Designing a nanobody against the replication protein A 14 kDa subunit

The target is the 14 kDa subunit of replication protein A, a complex that binds single-stranded DNA, from the snail Pomacea canaliculata. The site consists mostly of loops, bordered by strands and a helix.

Target sequence: MNSNSSRHRINAALMPKYHGRQVCLLGKAKDVDPNGTYFTLTSSDGRDVRITLNEPLSEYVAGLTEVHGVVQGNSIICDNYVLFSEEASNKFDMVLYNQAVEMMEKAADYYIQGVEQE

Starting nanobody: QVQLVESGGGLVQPGGSLRLSCAASGFTFSLKIMAWFRQAPGKEREGVSWLLISLDQTTYVDSVKDRFTISRHNANNTVYLQMNMLKPEDTAIYYCAAITSLKGPFKAEKYDYWGQGTQVTVSS

Predicted complex (target, then binder):
Amino acid sequence: MNSNSSRHRINAALMPKYHGRQVCLLGKAKDVDPNGTYFTLTSSDGRDVRITLNEPLSEYVAGLTEVHGVVQGNSIICDNYVLFSEEASNKFDMVLYNQAVEMMEKAADYYIQGVEQE
Amino acid sequence: QVQLVESGGGLVQPGGSLRLSCAASGFTFSLKIMAWFRQAPGKEREGVSWLLISLDQTTYVDSVKDRFTISRHNANNTVYLQMNMLKPEDTAIYYCAAITSLKGPFKAEKYDYWGQGTQVTVSS
Repeated sequence: MNSNSSRHRINAALMPKYHGRQVCLLGKAKDVDPNGTYFTLTSSDGRDVRITLNEPLSEYVAGLTEVHGVVQGNSIICDNYVLFSEEASNKFDMVLYNQAVEMMEKAADYYIQGVEQE
Repeated sequence: QVQLVESGGGLVQPGGSLRLSCAASGFTFSLKIMAWFRQAPGKEREGVSWLLISLDQTTYVDSVKDRFTISRHNANNTVYLQMNMLKPEDTAIYYCAAITSLKGPFKAEKYDYWGQGTQVTVSS
């Protein structure tokens, strides 16, 4: 059943925890396949992730890109993506974004596991 | 308004290397991608390598990956193709091409500007 569940914003290091789940991965796109079937996304933590496409790309994919898809192993099966303008890319703070992603995951762990409180 | 001039072709033995150059002149500020295409006798012109000017990002067809390197001189509008470990099947006329759009850039028919070509022959 396809659901409208929220996509978790992750970095590459978090991918094993989200195997088989829908995620949002933001990074810098590179190494686009001339046949349009894949590209590489450098995640906000600096690790490279293979992005696999079900339909061939009709454009050159590069720079700041947000990928929505399902984690499968060390790759993401892309449902859709958003390319950012050069202007937006120049203003984007990837370091701050990565810190936010990691902070949100720590907060979720804290809440889910229950902090022992007296 | 853009002129492209290739150089550096020639005859080389299998396993050898060549470096092609493509000098761009004219109104080059609008160019977004510079690329190398090649055409072997009796075959259609095919893409080889592409350079996205704004980010210096590169991509290659699988048959040349890890053997060919496209690059750009920082201070001018010259693009290079370093070709290593050359094989007889790399024999072709190599063309420099340029385009002002990011849409459909992997197909030759989308390219507005072409050089005259330089012959590369790989023969023992």

Numbering is sequential along each chain and follows no antibody scheme. All structures and changes in binding described here are computed, not measured.

At the start, the binder's Ile33 in CDR1, Leu52 and Thr59 in CDR2, and Leu102, Pro105 and Phe106 in CDR3 surround target Tyr60. CDR2 and CDR3 also form hydrogen bonds with the target's backbone. Each variant is made from, and compared with, the working design, meaning the best so far. Replacements are always in the binder.

What do Thr59Lys and Phe106Leu do to the starting design?

Result: The variant is predicted to bind far worse and has no reliable pose. Thr59 had hydrogen-bonded to the backbone of target Val32, and Phe106 had rested against target Val32, Pro34 and Tyr60. A long lysine probably cannot reproduce threonine's short-range bond, though either replacement could be responsible.

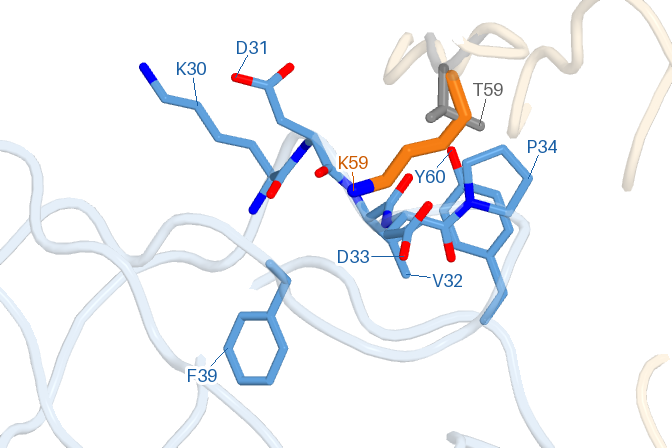
Thr59Lys laid onto the earlier pose, with the old side chain gray, the new one orange, and target residues including Val32 and Tyr60 blue. Only one of the repeated predictions is pictured each time, with dashes for its possible hydrogen bonds; the text counts only contacts that most of the models share.

How do Leu52Ser and Pro105Val fare?

Result: They score below the starting design. Both positions still touch target Tyr60, and new contacts include a salt bridge from binder Lys103 to target Glu59. However, binder Leu102 stops packing against that tyrosine, and binder Gln57 loses its bond to the backbone of target Ala29. These losses may outweigh the gains.

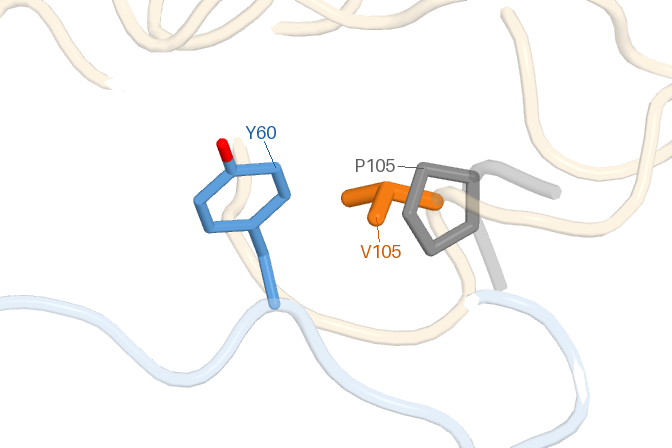
Pro105Val beside target Tyr60.

What if Pro105Ala accompanies Phe106Leu?

Result: The pair is predicted to be helpful and enters the working design. Ala105 trades proline's contact with target Tyr60 for a backbone hydrogen bond to target Ser58. Leu106 keeps phenylalanine's partners, adds target Ser58 and Glu59, and also bonds to that serine's backbone. Alanine has the amide hydrogen that proline lacks, which may help CDR3 pair with the target loop, though neither replacement can be credited alone. Elsewhere, binder Lys32 gains a salt bridge to target Glu86.

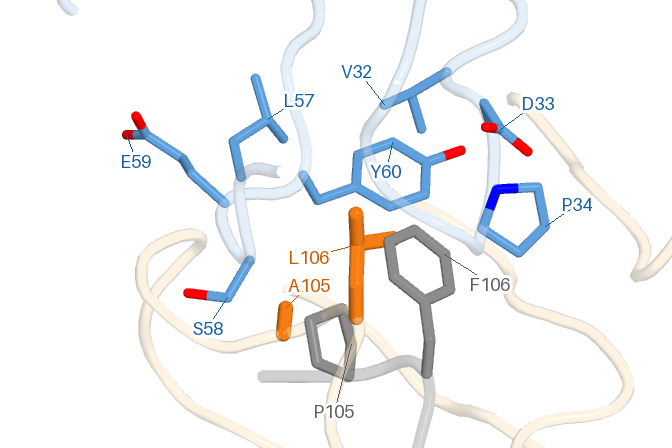
Pro105Ala and Phe106Leu with target Val32, Pro34, Ser58 and Tyr60.

What comes of Trp50Phe with Leu102Tyr?

Result: Predicted binding is much worse, and no convincing pose emerges. Trp50, in CDR2, had spanned target Pro34 and Tyr60, while Leu102 had met that tyrosine through both packing and a backbone bond. Shrinking one side chain while enlarging the other may spoil the fit around the ring.

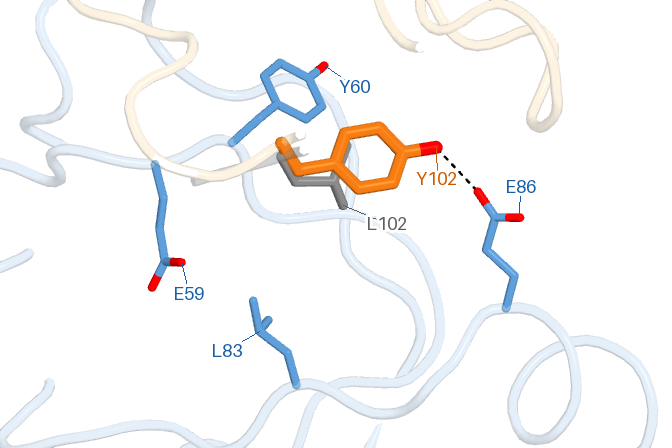
Leu102Tyr near target Glu59, Tyr60 and Leu83.

How does the design respond to Ser54Arg and Thr59Glu, both in CDR2?

Result: The variant scores far below the working design and cannot be placed with confidence. Ser54 had only grazed target Glu86, whereas Thr59 had bonded to the backbone of target Val32. Glutamate lacks threonine's hydroxyl and may be costly to bury, but its effect cannot be separated from arginine's.

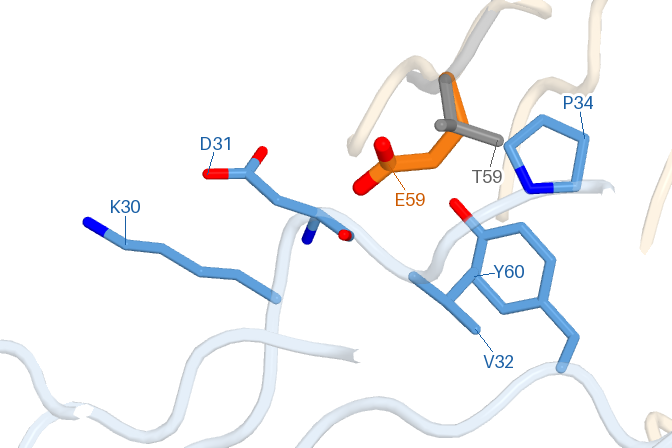
Thr59Glu laid onto the earlier pose, near target Asp31, Val32 and Tyr60.

What happens with Gly104Leu and Leu106His in CDR3?

Result: The pair is predicted to be very harmful, leaving the pose uncertain. Both previous residues had formed backbone bonds with target Ser58. Glycine may permit a loop shape that leucine resists, and polar histidine may be a poor match for target Val32 and Pro34.

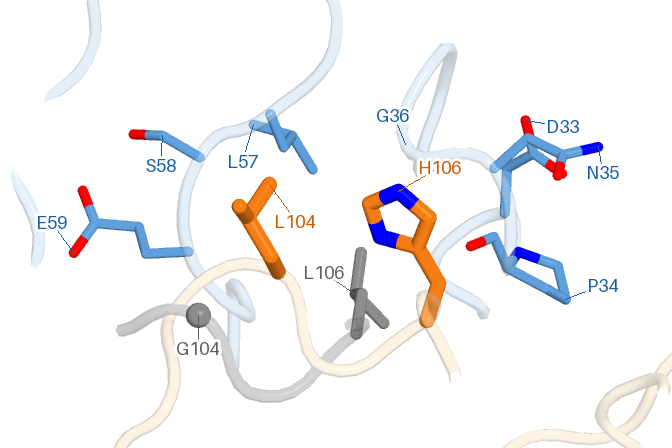
Gly104Leu and Leu106His near target Pro34, Leu57 and Ser58.

Where do the CDR2 replacements Gln57Val and Thr59Met lead?

Result: The variant is predicted to bind far worse, and in a different pose. Gln57 and Thr59 had bonded to the backbone of target Ala29 and Val32, which neither new side chain is suited to do. Val57 instead meets target Tyr97, and Met59 meets target Ala100 and Met104. The polar originals probably help hold the nanobody in place.

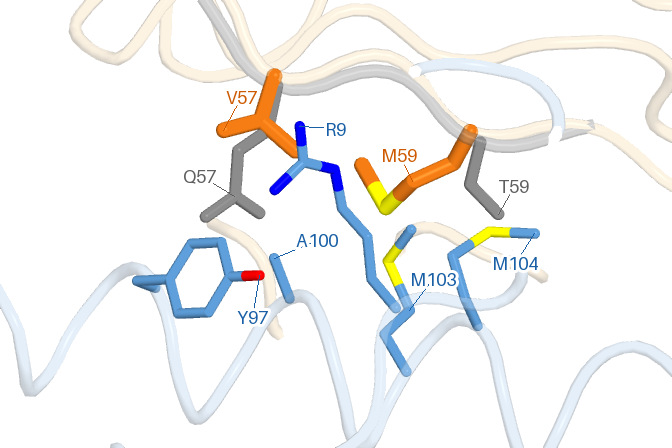
Gln57Val and Thr59Met near target Tyr97, Ala100 and Met104, with the old binder laid onto the new pose.

What about Trp50Arg with Leu102Met?

Result: This variant scores far below the working design, with no dependable pose. Both original side chains had lain against target Tyr60. Flexible, charged arginine may be a poor substitute for tryptophan's broad ring, although methionine could also contribute.

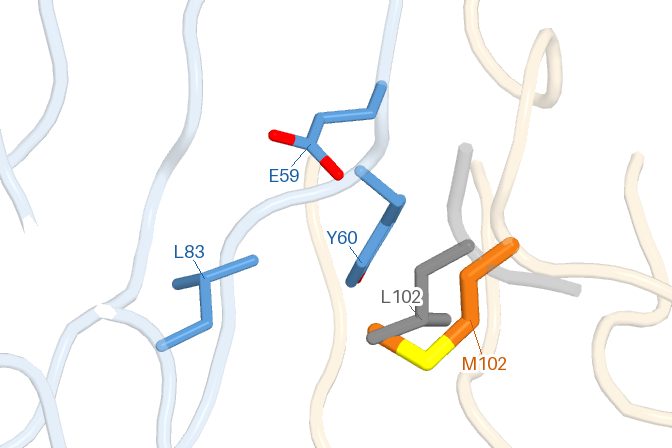
Leu102Met beside target Glu59, Tyr60 and Leu83.

What is the effect of Leu52Tyr and Leu102Ser?

Result: The variant is predicted to bind better and becomes the working design. Tyr52 keeps leucine's contact with target Tyr60, reaches target Ala62 and hydrogen-bonds to target Glu86. Ser102 retains the packing and backbone bond with target Tyr60 and adds a hydrogen bond to target Glu59. Hydroxyls seem to suit these acidic neighbours, though the credit cannot be divided.

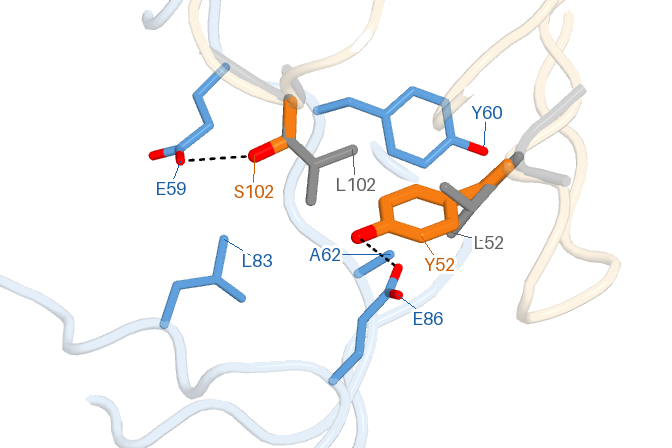
Leu52Tyr and Leu102Ser with target Glu59, Tyr60, Ala62 and Glu86.

How do Ile33Leu in CDR1 and Leu55Phe in CDR2 fare?

Result: They score above the working design, and both are carried forward. Leu33 touches target Tyr60 as isoleucine did. Where Leu55 reached only target Ala62, Phe55 also covers target Gly63, Glu86 and Ser89, so its ring may usefully bridge loop and helix. The pair comes out ahead even though binder Ser102 loses its bond to target Glu59 and binder Ala105 its bond to target Ser58.

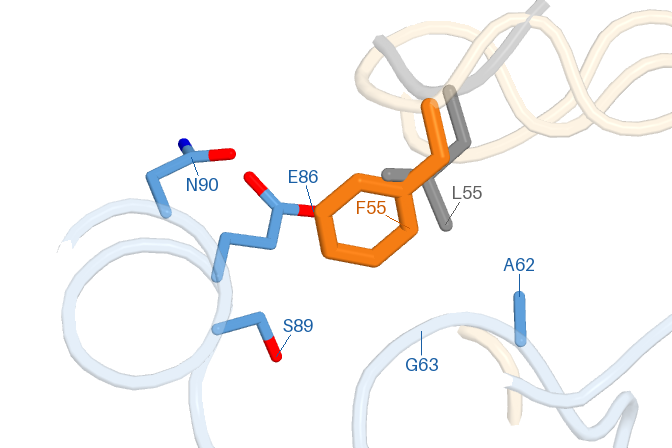
Leu55Phe beside target Ala62, Gly63, Glu86 and Ser89.

What follows from Thr59Ile and Gly104Asp?

Result: They are predicted to be very harmful, and no clear pose remains. The original residues had bonded to the backbone of target Val32 and Ser58, respectively. Isoleucine keeps threonine's branching but lacks its hydroxyl, and aspartate may strain CDR3, so both attachments could suffer.

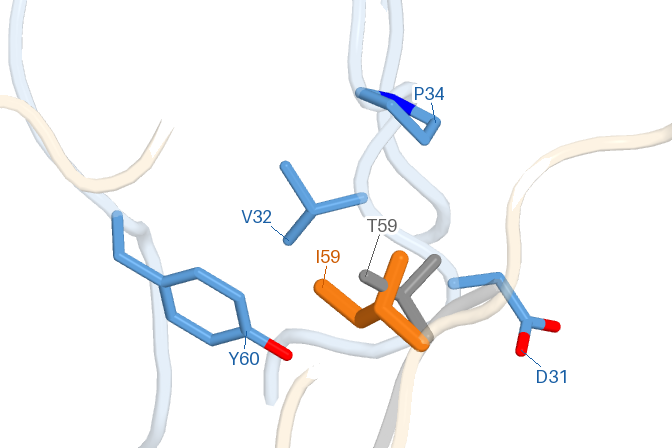
Thr59Ile laid onto the earlier pose, near target Val32, Pro34 and Tyr60.

What changes with Tyr52Ile and Ala105Leu?

Result: Predicted binding is far worse. Ile52 keeps only target Ala62, giving up target Tyr60 and Glu86. Ala105 had scarcely touched the target, whereas Leu105 lies against target Ser58 and Glu59. The backbone bond to target Tyr60 passes from binder Ser102 to Gly104, suggesting that CDR3 has slipped.

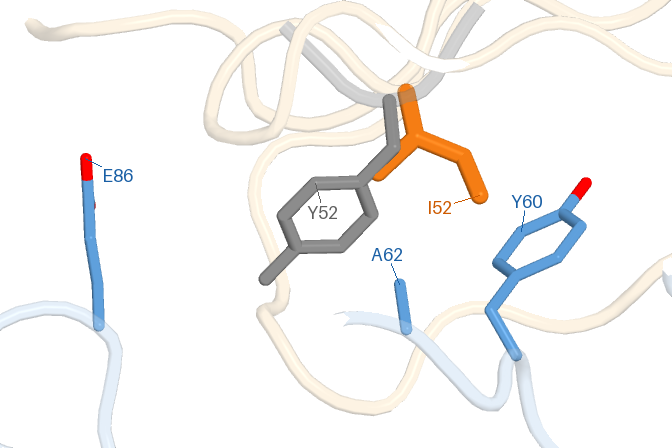
Tyr52Ile with target Tyr60, Ala62 and Glu86.

How does Leu33Phe with Leu106Ile turn out?

Result: The variant scores far below the working design. Phe33 still meets target Tyr60, but Ile106 loses target Val32. The binder also loses the bonds from Thr59 to target Val32 and from Ser102 to target Tyr60. A bulky ring or a branch closer to the backbone may be enough to shift these neighbours.

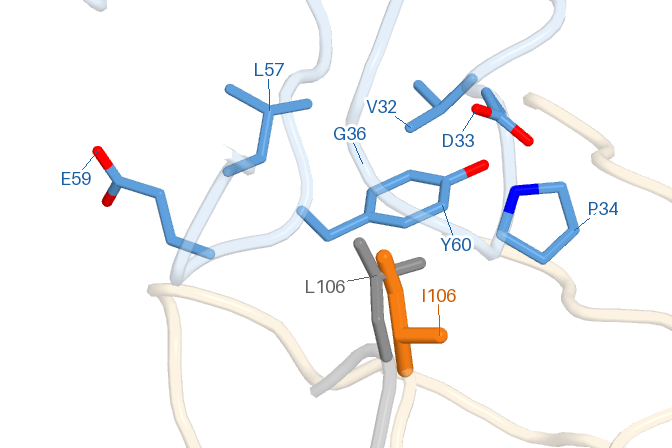
Leu106Ile among target Val32, Pro34 and Tyr60.

What do Phe55Gly and Ser102Leu bring?

Result: The pair is predicted to be harmful. Gly55 keeps no lasting contact with the target, leaving the patch that phenylalanine covered from target Ala62 to Ser89. Leu102 meets target Tyr60 just as serine did, but binder Tyr52 stops packing against target Tyr60 and Glu86, and binder Lys103 loses its salt bridge to target Glu59. Removing the ring may loosen CDR2, though leucine could share the blame.

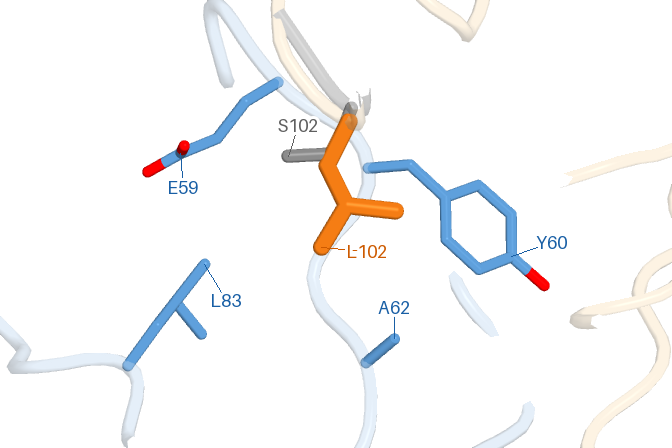
Ser102Leu near target Glu59, Tyr60 and Ala62.

What if Leu106Ile comes with Ser54Gly?

Result: This variant is predicted to bind far worse. Glycine removes the hydrogen bond that Ser54 now makes to target Glu86, and binder Lys103 loses its salt bridge to target Glu59. Ile106 again misses target Val32, suggesting that leucine's shape matters, although isoleucine is not tested alone.

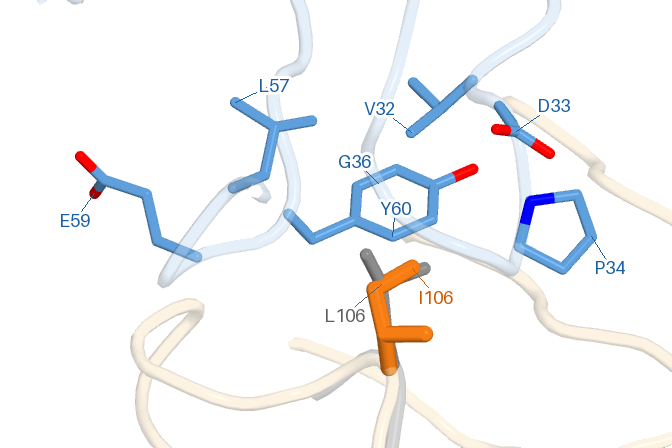
Leu106Ile with target Val32, Pro34, Glu59 and Tyr60.

How does the design respond to Tyr52Phe and Phe55Tyr?

Result: The variant scores far below the working design. Phe52 stays against target Tyr60 and Ala62 but loses both the hydrogen bond and the packing with target Glu86. Tyr55 touches the same target residues as phenylalanine did and gains no hydrogen bond. A hydroxyl may therefore be useful at binder position 52, a burden at position 55, or both.

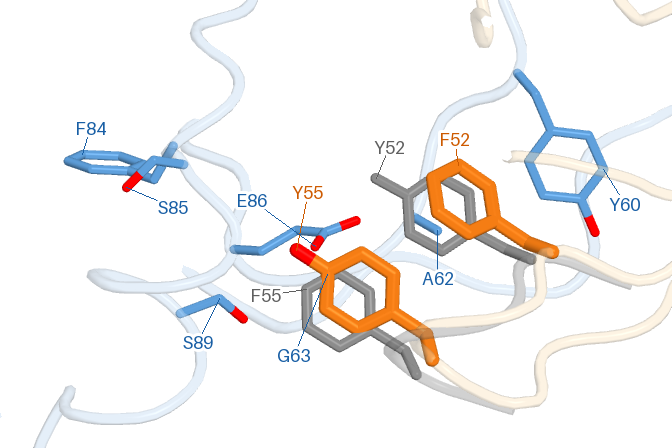
Tyr52Phe and Phe55Tyr with target Tyr60, Ala62, Glu86 and Ser89.

What happens when Trp50Phe is paired with Ser102Val?

Result: The variant is predicted to bind worse. Phe50 keeps tryptophan's contacts with target Pro34 and Tyr60, and Val102 keeps serine's hold on target Tyr60 while also touching target Glu59. Elsewhere, binder Gln57 loses target Ala62, but binder Thr59 gains packing against target Asp31 and Val32. These contacts do not clearly explain the decline.

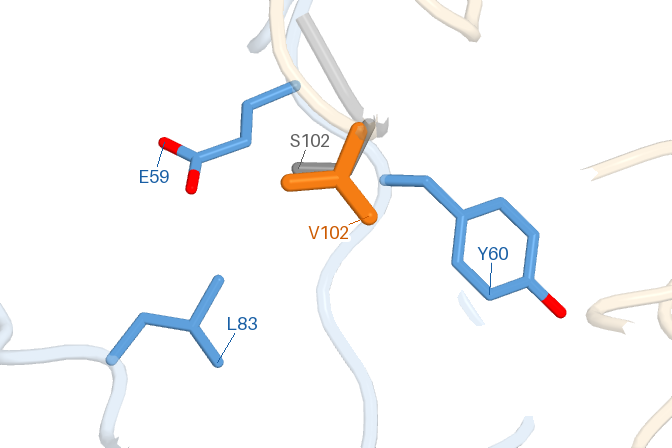
Ser102Val beside target Glu59, Tyr60 and Leu83.

The best design overall carries Ile33Leu, Leu52Tyr, Leu55Phe, Leu102Ser, Pro105Ala and Phe106Leu. It is predicted to bind far better than the starting nanobody, and its interface is modelled with confidence.

Final nanobody: QVQLVESGGGLVQPGGSLRLSCAASGFTFSLKLMAWFRQAPGKEREGVSWLYISFDQTTYVDSVKDRFTISRHNANNTVYLQMNMLKPEDTAIYYCAAITSSKGALKAEKYDYWGQGTQVTVSS

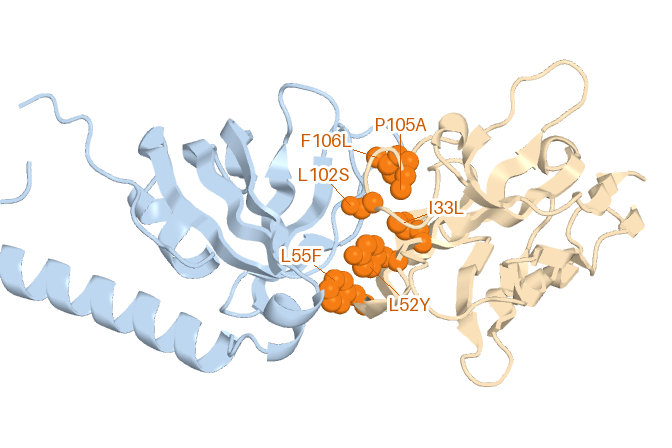
The whole final complex, with the target pale blue, the binder pale orange, and the side chains that differ from the start as orange spheres.

What does this target want from a binder? Because the replacements come in pairs, the preference at any one position is an inference. The predictions favor enclosing target Tyr60 with aromatic and aliphatic side chains, here binder Leu33, Trp50, Tyr52 and Leu106, with Leu106 also reaching target Val32 and Pro34. They favor hydrogen bonds to the target's backbone from the hydroxyl of binder Thr59 and the backbones of Ser102 and Gly104, with a small residue at binder position 105. Toward the helix, they favor a nonpolar ring at binder position 55 and hydroxyls at positions 52 and 54 for target Glu86. Binder Lys32 and Lys103 supply opposite charges for target Glu86 and Glu59.

The changes to avoid are those that disturb this arrangement. Every variant that replaces binder Thr59 or Gly104 is predicted to bind far worse, and every one that replaces Trp50 scores below the working design. The predictions also go against variants that strip the hydroxyl from binder Tyr52 or Ser54, remove or hydroxylate the ring of Phe55, or put isoleucine or histidine in place of Leu106.